# Side-chain edits in a nanobody designed against an HrcA-type DNA-binding domain

The target was a Haloarculaceae protein annotated as containing a winged helix-turn-helix DNA-binding domain of the HrcA repressor type; the sequence may cover only one domain.

Target sequence: MSLSPHTVLVTLCDRYDATEEPVAPDTVADLCGESPADVIRVLRSLCGTEFVVETDDGYRPTITAREFLRLNVELEDVVAVDVVDG

Starting nanobody sequence: QVQLQESGGGLVQAGGSLTLSCAVSGLTSSTKYLGWFRQAPGKEREFVAAIRVRKGKPYYTDSVKGRFTISRDNAKNTVFLQMNSLKPEDTAVYYCAALARVRDPDLDFYLGRFYWGQGTQVTVSS

Computed backbone of the complex, before any changes:
Amino acid sequence: MSLSPHTVLVTLCDRYDATEEPVAPDTVADLCGESPADVIRVLRSLCGTEFVVETDDGYRPTITAREFLRLNVELEDVVAVDVVDG
Amino acid sequence: QVQLQESGGGLVQAGGSLTLSCAVSGLTSSTKYLGWFRQAPGKEREFVAAIRVRKGKPYYTDSVKGRFTISRDNAKNTVFLQMNSLKPEDTAVYYCAALARVRDPDLDFYLGRFYWGQGTQVTVSS
Repeated sequence: MSLSPHTVLVTLCDRYDATEEPVAPDTVADLCGESPADVIRVLRSLCGTEFVVETDDGYRPTITAREFLRLNVELEDVVAVDVVDG
Repeated sequence: QVQLQESGGGLVQAGGSLTLSCAVSGLTSSTKYLGWFRQAPGKEREFVAAIRVRKGKPYYTDSVKGRFTISRDNAKNTVFLQMNSLKPEDTAVYYCAALARVRDPDLDFYLGRFYWGQGTQVTVSS
């Protein structure tokens, strides 16, 4: 099973909502049950979007990411769709 | 690729109205949302409103619900933001945006990518 960018984004948002602090990649990996190396790759790709920002202290979701999740915007259409899915 | 050009910004008194327009070109089936974001000085750009391209479902941030209406003219490839009951806190640069799913070169996933216009200033005086 490949790690889903959507799962990483939701995990990051949930942790950030609880602490309001940037989240270390190791913490995200522990919460997802995945390796830190795999999670870091996904987090860096999410920073190429408007959903995640890298800081000196870790990663945080943007206001946009938190709003889209709260509003039930269909992020699965645009965040984590397999390459072969048309 | 998607290109976006905003117009309609300006100075308006509190309680007034403005309509923002966005001319959109280069839409493909990968474009899933069109919308509006805004950024006040020293603040992170924030979501205002979006419309889902296929089904036309609108979304609004809470602070604009009931005051702003997003709409789209498919024949002209134009997106509108009707802004009523404007408040000083609505002052910002407003950006038209397209959200497309784009293949990530490092992952076997599609990820959302935003394409932005240049922005149009809206200033609401008290």

The site combined a largely helical surface, including target Pro5, Ser45, Phe51 and Phe68, with a stretch from Val73 to Val83 that mixed valines and acidic residues. The nanobody met it through its CDR loops and framework. Numbering ran sequentially along each chain, without an antibody scheme. All structures, and all verdicts on whether binding rose, fell or held, were computed rather than measured.

## 1. L107E+L111S+F114V

In the binder's CDR3, Leu107 lay against target Val42 and Ser45, Leu111 against Pro5, Ser45, Thr49 and Val79, and Phe114 against Glu50, Phe51 and Phe68. The modelled interaction got weaker. The mutant could not be placed reliably, perhaps because too much hydrophobic surface was removed.

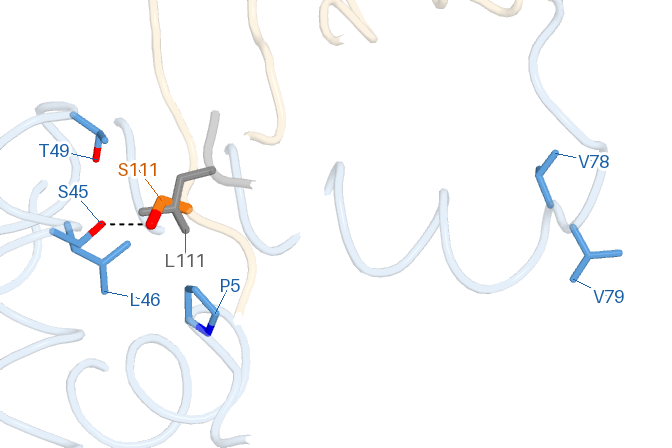
L111S near target Pro5, Ser45 and Thr49, with the old side chain gray, the new one orange and target residues blue. Only one of the repeated predictions is pictured each time, with dashes for its possible hydrogen bonds; the discussion ignores those that don't recur across predictions.

## 2. Y59M+Y110F+F114I

Binder Tyr59, in CDR2, touched target Val73. In CDR3, Tyr110 contacted target Val81 and Val83, with a backbone hydrogen bond to Val81, while Phe114 met Phe51 and Phe68. This mutant weakened the modelled interaction. Its pose was uncertain, so no single edit could be blamed.

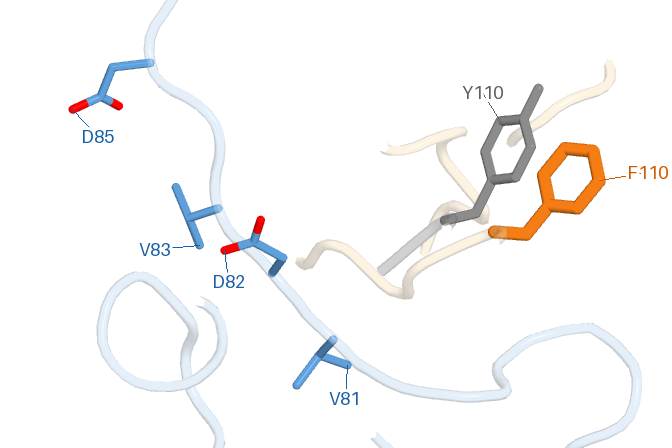
Y110F beside target Val81, Asp82 and Val83.

## 3. R101M+Y110L+F114R

Binder Arg101, in CDR3, rested on target Val78, and Tyr110 and Phe114 held the contacts just described. The modelled interaction became far weaker. No dependable pose emerged, although placing a charge against target Phe51 and Phe68 was a plausible cost.

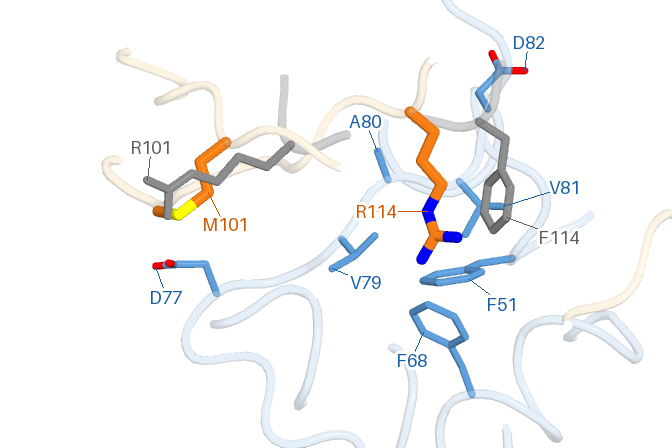
F114R and R101M with target Phe51, Phe68, Asp77 and Val79.

## 4. Y33D+L111I+G112R

Binder Tyr33, in CDR1, touched target Val73 and hydrogen-bonded to the Glu74 backbone. Binder Leu111 lay by target Thr49, and Gly112 bonded backbone to backbone with target Val78. A much weaker modelled interaction followed, with no trustworthy pose. The new aspartate may have been repelled by this acidic region.

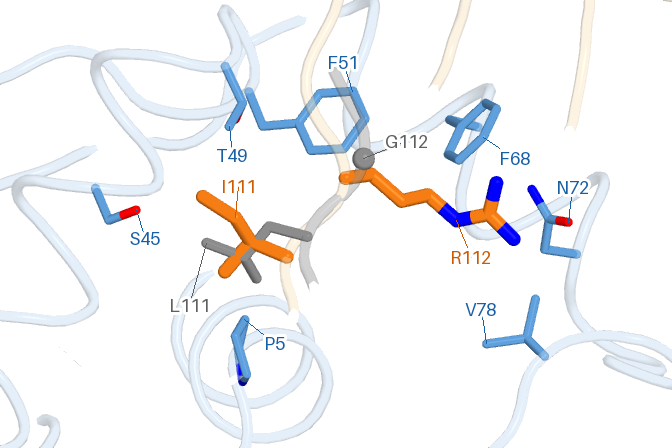
L111I and G112R with target Pro5, Thr49, Phe51 and Val78.

## 5. L111W

Binder Leu111 spanned target Pro5, Ser45, Thr49 and Val79. With tryptophan there, the modelled interaction was essentially unchanged. The ring met target Ser45, Leu46 and Thr49, and the backbone bonded to Val78. Binder Arg103 gained a salt bridge to target Asp82, but binder Asp104 lost its hydrogen bond to target Ser45, so gains and losses may have cancelled.

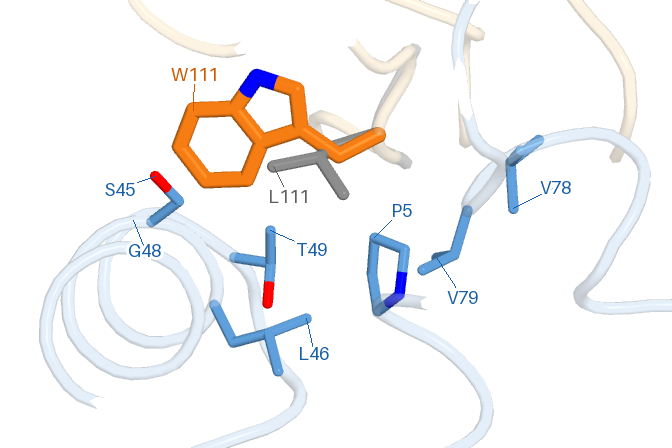
L111W near target Ser45, Leu46 and Thr49.

## 6. L111Y

The same leucine, between target Pro5 and Thr49, became tyrosine. The modelled interaction again held about level. Tyrosine touched only target Thr49, while binder Thr61 bonded to target Glu67 and binder Arg103 paired with target Asp82. Binder Asp108 also approached that aspartate, possibly offsetting the gains.

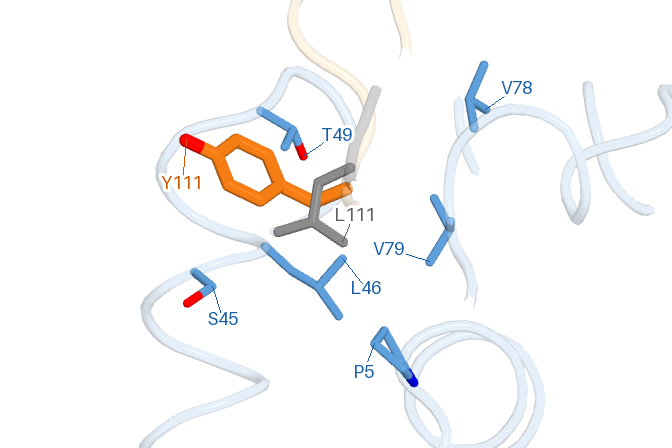
L111Y near target Ser45, Thr49 and Val78.

## 7. Y59F+R101F+L107V

Binder Tyr59, Arg101 and Leu107 touched target Val73, Val78 and Val42, respectively. The modelled interaction weakened sharply. Without a reliable pose, contacts could not explain why.

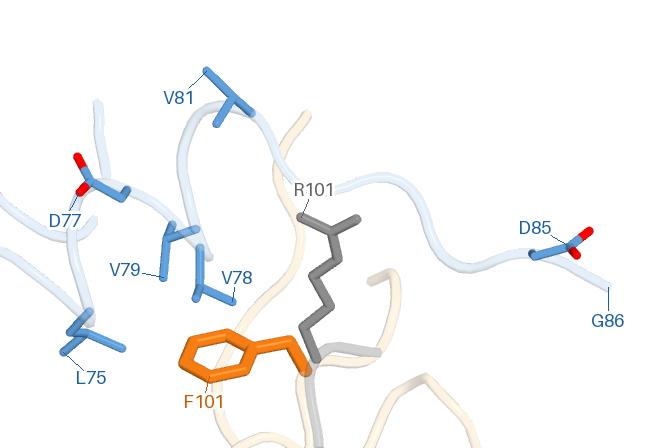
R101F near target Asp77, Val78 and Val79.

## 8. D108E+Y110D+L111M

Binder Asp108 and Tyr110 made backbone hydrogen bonds to target Val83 and Val81, respectively, and Leu111 touched target Pro5 and Ser45. The modelled interaction stayed about the same. Binder Glu108 only grazed target Asp82, Asp110 bonded through its backbone to target Ala80, and Met111 met target Pro5, Ser45 and Leu46. The ring at position 110 seemed dispensable in this combination.

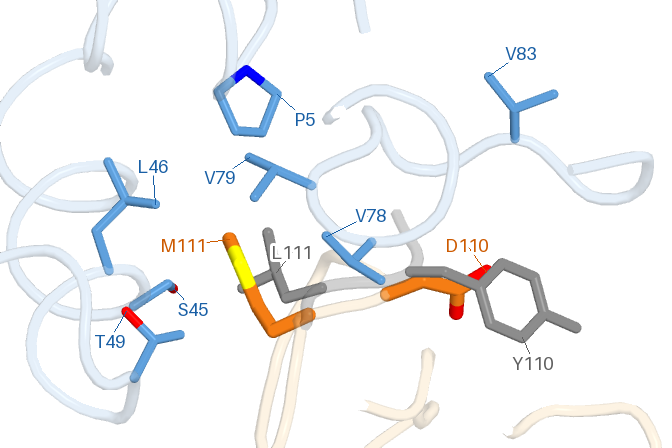
L111M and Y110D with target Pro5, Ser45, Leu46 and Val83.

## 9. L111I

Binder Leu111, against target Pro5, Ser45, Thr49 and Val79, became its isomer. The modelled interaction got stronger, and this mutant became the best design so far. Ile111 touched target Thr49 and made a backbone bond to Val78. Binder Thr61 bonded to target Glu67, and binder Arg103 and Asp108 engaged target Asp82.

Similar contacts had appeared with tryptophan or tyrosine, so they did not explain the gain; isoleucine's branching near the backbone may have steadied the loop. The result also suggested that mutant 4 had suffered from its other edits.

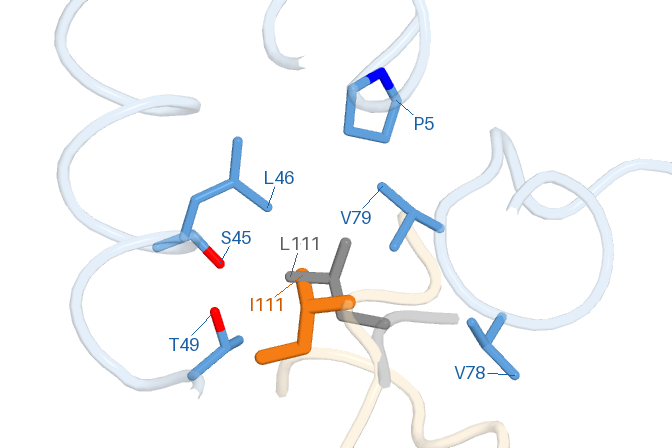
L111I near target Leu46, Thr49 and Val78.

## 10. K32R+R52K+P58L

Binder Lys32, in CDR1, lay on target Asp77 and Val78. In CDR2, Arg52 formed salt bridges with target Glu74 and Asp77, and Pro58 had no lasting contact. The modelled interaction strengthened, and all three edits were carried forward. Binder Arg32 added a salt bridge to target Asp77, Lys52 kept both bridges and pressed against target Glu74, and Leu58 stayed clear. Better charge pairing was a likely reason, though no edit was isolated.

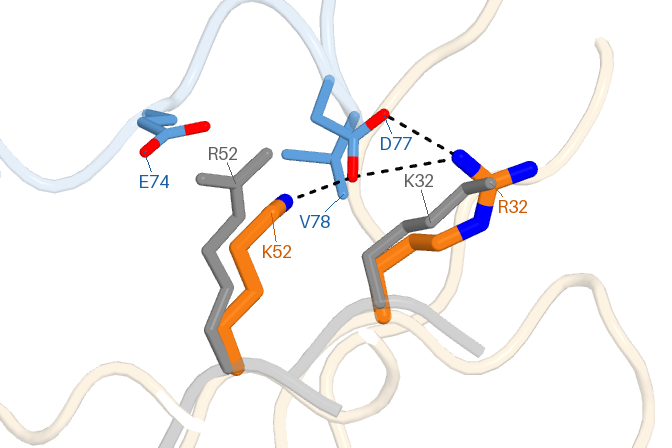
K32R and R52K with target Glu74, Asp77 and Val78.

## 11. L99N+Y110L+I111L

In the best design so far, CDR3 Leu99 touched target Phe51 and Val78. Binder Tyr110 met target Ala80 and Asp82, and Ile111 met target Thr49. The modelled interaction was far weaker, and the placement uncertain. Reversing the helpful isoleucine edit and putting a polar residue against hydrophobic ones may both have contributed.

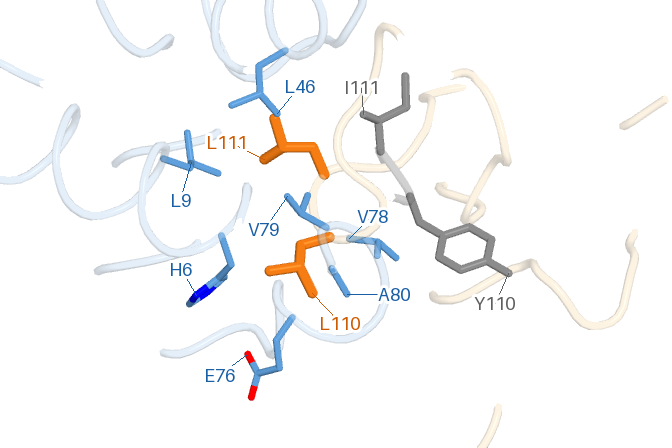
I111L and Y110L, laid onto the earlier design's pose, with target Leu46, Val78 and Ala80.

## 12. Y33N+L99F+I111Y

Binder Tyr33 held target Val73 and the Glu74 backbone, Leu99 held target Phe51 and Val78, and Ile111 held target Thr49. These edits greatly weakened the modelled interaction. Binder Asn33 and Tyr111 made no consistent contact, and Phe99 kept only target Val78, which binder Arg32 and Arg101 released. The damage was probably shared among several positions.

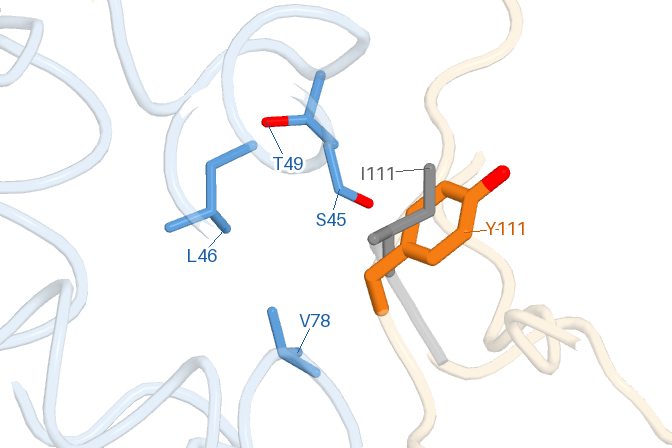
I111Y with target Ser45, Leu46 and Thr49.

## 13. Y59E+R101K+R103Y

Binder Tyr59 touched target Val73, Arg101 touched target Val78, and Arg103 paired with target Asp82. The modelled interaction got weaker. Binder Glu59 retained its contact and Lys101 moved to target Glu76 and Asp77, but Tyr103 found no partner. Losing the salt bridge, along with binder Asp108's backbone bond to target Asp82, may have mattered.

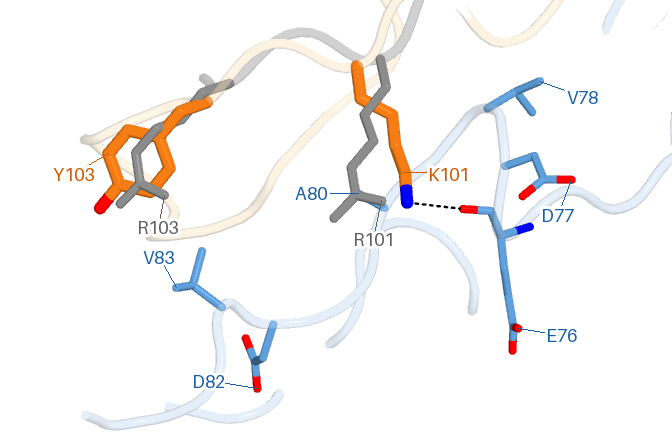
R101K and R103Y with target Glu76, Asp77 and Asp82.

## 14. R32I+Y110K+F114W

Binder Arg32 paired with target Asp77, Tyr110 met target Ala80 and Asp82, and Phe114 met target Glu50, Phe51 and Phe68. The result was a weaker modelled interaction. Binder Ile32 and Lys110 only brushed the target, and Trp114 missed target Phe51. Binder Phe37 also left target Phe68, suggesting poorer aromatic packing on top of the lost charge pair.

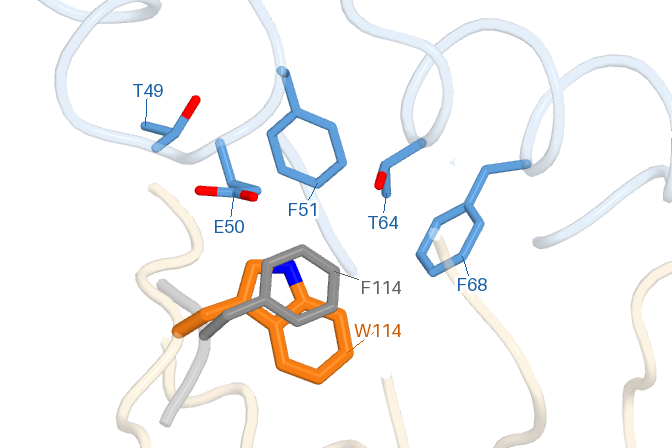
F114W near target Glu50, Phe51 and Phe68.

## 15. L99F

Binder Leu99 sat against target Phe51 and Val78. Phenylalanine made the modelled interaction weaker. It kept both contacts, but binder Arg32 and Arg101 lost target Val78, as in mutant 12. The larger ring probably crowded its neighbours.

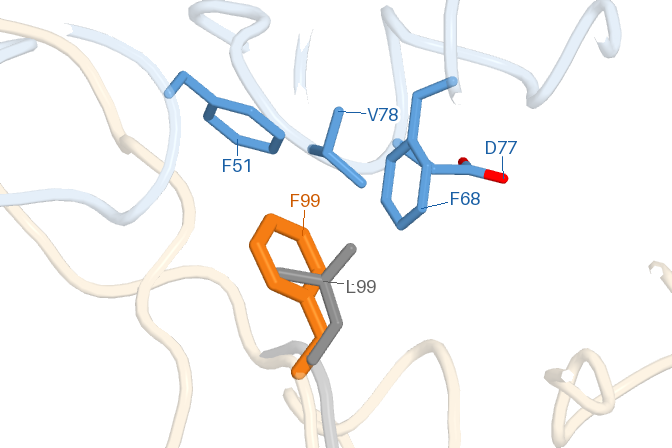
L99F with target Phe51, Phe68 and Val78.

## 16. Y59F+F109G+G112R

Binder Tyr59 touched target Val73. In CDR3, Phe109 covered target Pro5, Val42, Ser45 and Val81, and Gly112 bonded to the target Val78 backbone. The modelled interaction became much weaker. Binder Phe59 kept its contact and Arg112 reached target Asp77, Val78 and Asp82, but Gly109 only skimmed target Asp82 to Val84. A new salt bridge apparently could not make up for the lost ring and loosened CDR1 contacts.

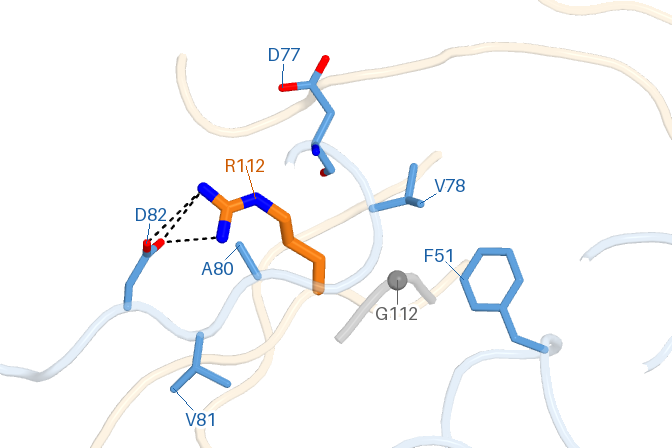
G112R with target Asp77, Val78 and Asp82.

## 17. Y59H+R103H+Y110I

Binder Tyr59 touched target Val73, Arg103 paired with target Asp82, and Tyr110 met target Ala80 and Asp82. This combination weakened the modelled interaction. Binder His59 and Ile110 preserved their contacts, whereas His103 made none that persisted and Leu99 left target Phe51. As in mutant 13, the missing salt bridge was a possible cause.

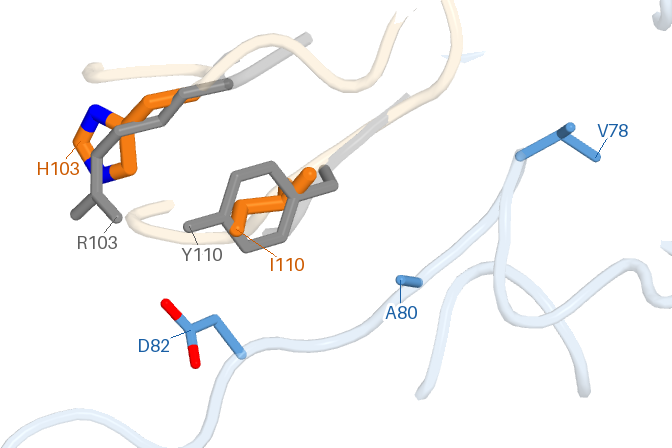
Y110I and R103H with target Val78, Ala80 and Asp82.

## 18. L107G+Y110T+R113K

Binder Leu107 touched target Arg41 and Val42, Tyr110 met target Ala80 and Asp82, and Arg113 had no regular partner. The modelled interaction grew stronger, making this the best design so far. Binder Thr110 hydrogen-bonded to the backbone of target Val78 and Ala80, while Gly107 and Lys113 stayed off the target and Gly112 lost its backbone bond. A small hydroxyl-bearing side chain may have suited the exposed target backbone, though the edits were not separated.

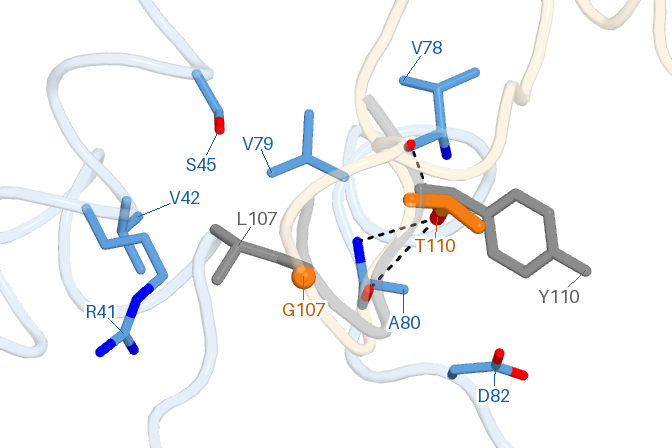
Y110T and L107G with target Arg41, Val42, Val78 and Ala80.

## 19. G112W

Binder Gly112 now made only glancing contact with target Thr49, Phe51, Val78 and Val79. Tryptophan gave a stronger modelled interaction, and the edit was kept. The pose shifted, with the ring lodging among target Pro5, His6, Leu9, Leu46, Phe51 and Leu75, and Trp112 hydrogen-bonding to the Leu75 backbone. Binder Ile111 gained target Pro5 and Ser45, although Lys52 lost target Asp77. The indole probably filled a hydrophobic pocket that glycine could not fill and that arginine had bypassed in mutant 16.

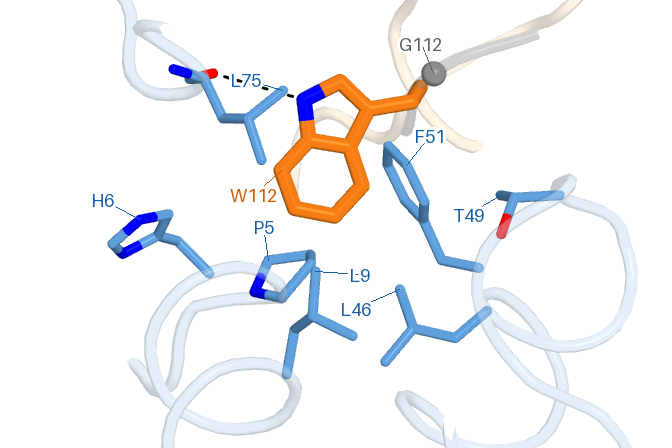
G112W among target Pro5, His6, Leu9, Leu46, Phe51 and Leu75.

## The final design

Mutant 19 was the best overall, with a confidently predicted interface and a far stronger modelled interaction than the start. It carried K32R+R52K+P58L+L107G+Y110T+L111I+G112W+R113K.

Final sequence: QVQLQESGGGLVQAGGSLTLSCAVSGLTSSTRYLGWFRQAPGKEREFVAAIKVRKGKLYYTDSVKGRFTISRDNAKNTVFLQMNSLKPEDTAVYYCAALARVRDPDGDFTIWKFYWGQGTQVTVSS

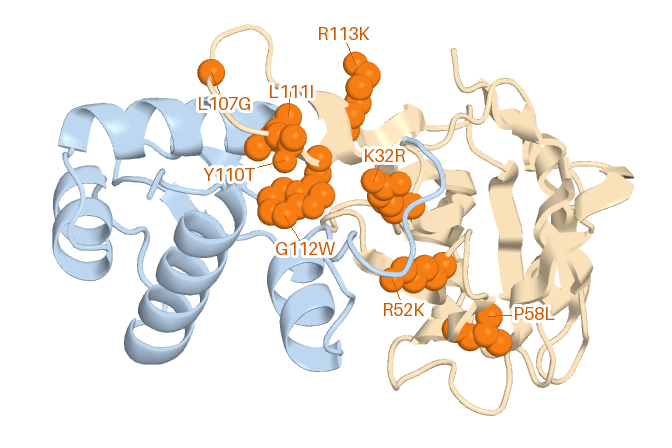
The final complex, with the target pale blue, the binder pale orange and side chains differing from the start as orange spheres.

## What the predictions favored

The predictions favored a hydrophobic CDR3 core. Binder Trp112 filled the pocket around target Leu9, Leu46 and Leu75, flanked by branched Ile111 and aromatic Phe109 near target Pro5 and Ser45, and by Phe114 on target Phe51. Isoleucine at 111 and tryptophan at 112 had the clearest support, since each helped as a single edit.

Around this core, they favored positive binder residues at 32 and 52, facing target Asp77 and Glu74, tyrosines at 33 and 59 on target Val73, and, less certainly, threonine at 110. The unedited framework also carried the interface: binder Phe37 and Phe47 met target Phe68, while binder Glu44, Arg45 and Asp62 paired with target Arg60, Glu50 and Arg70, respectively.

The predictions disfavored enlarging binder Leu99 to phenylalanine. Replacing binder Tyr33, Tyr59, Arg101, Arg103, Phe109 or Phe114, or placing arginine at 112, also accompanied weaker modelled interactions, but only in combined mutants, so those warnings were less certain.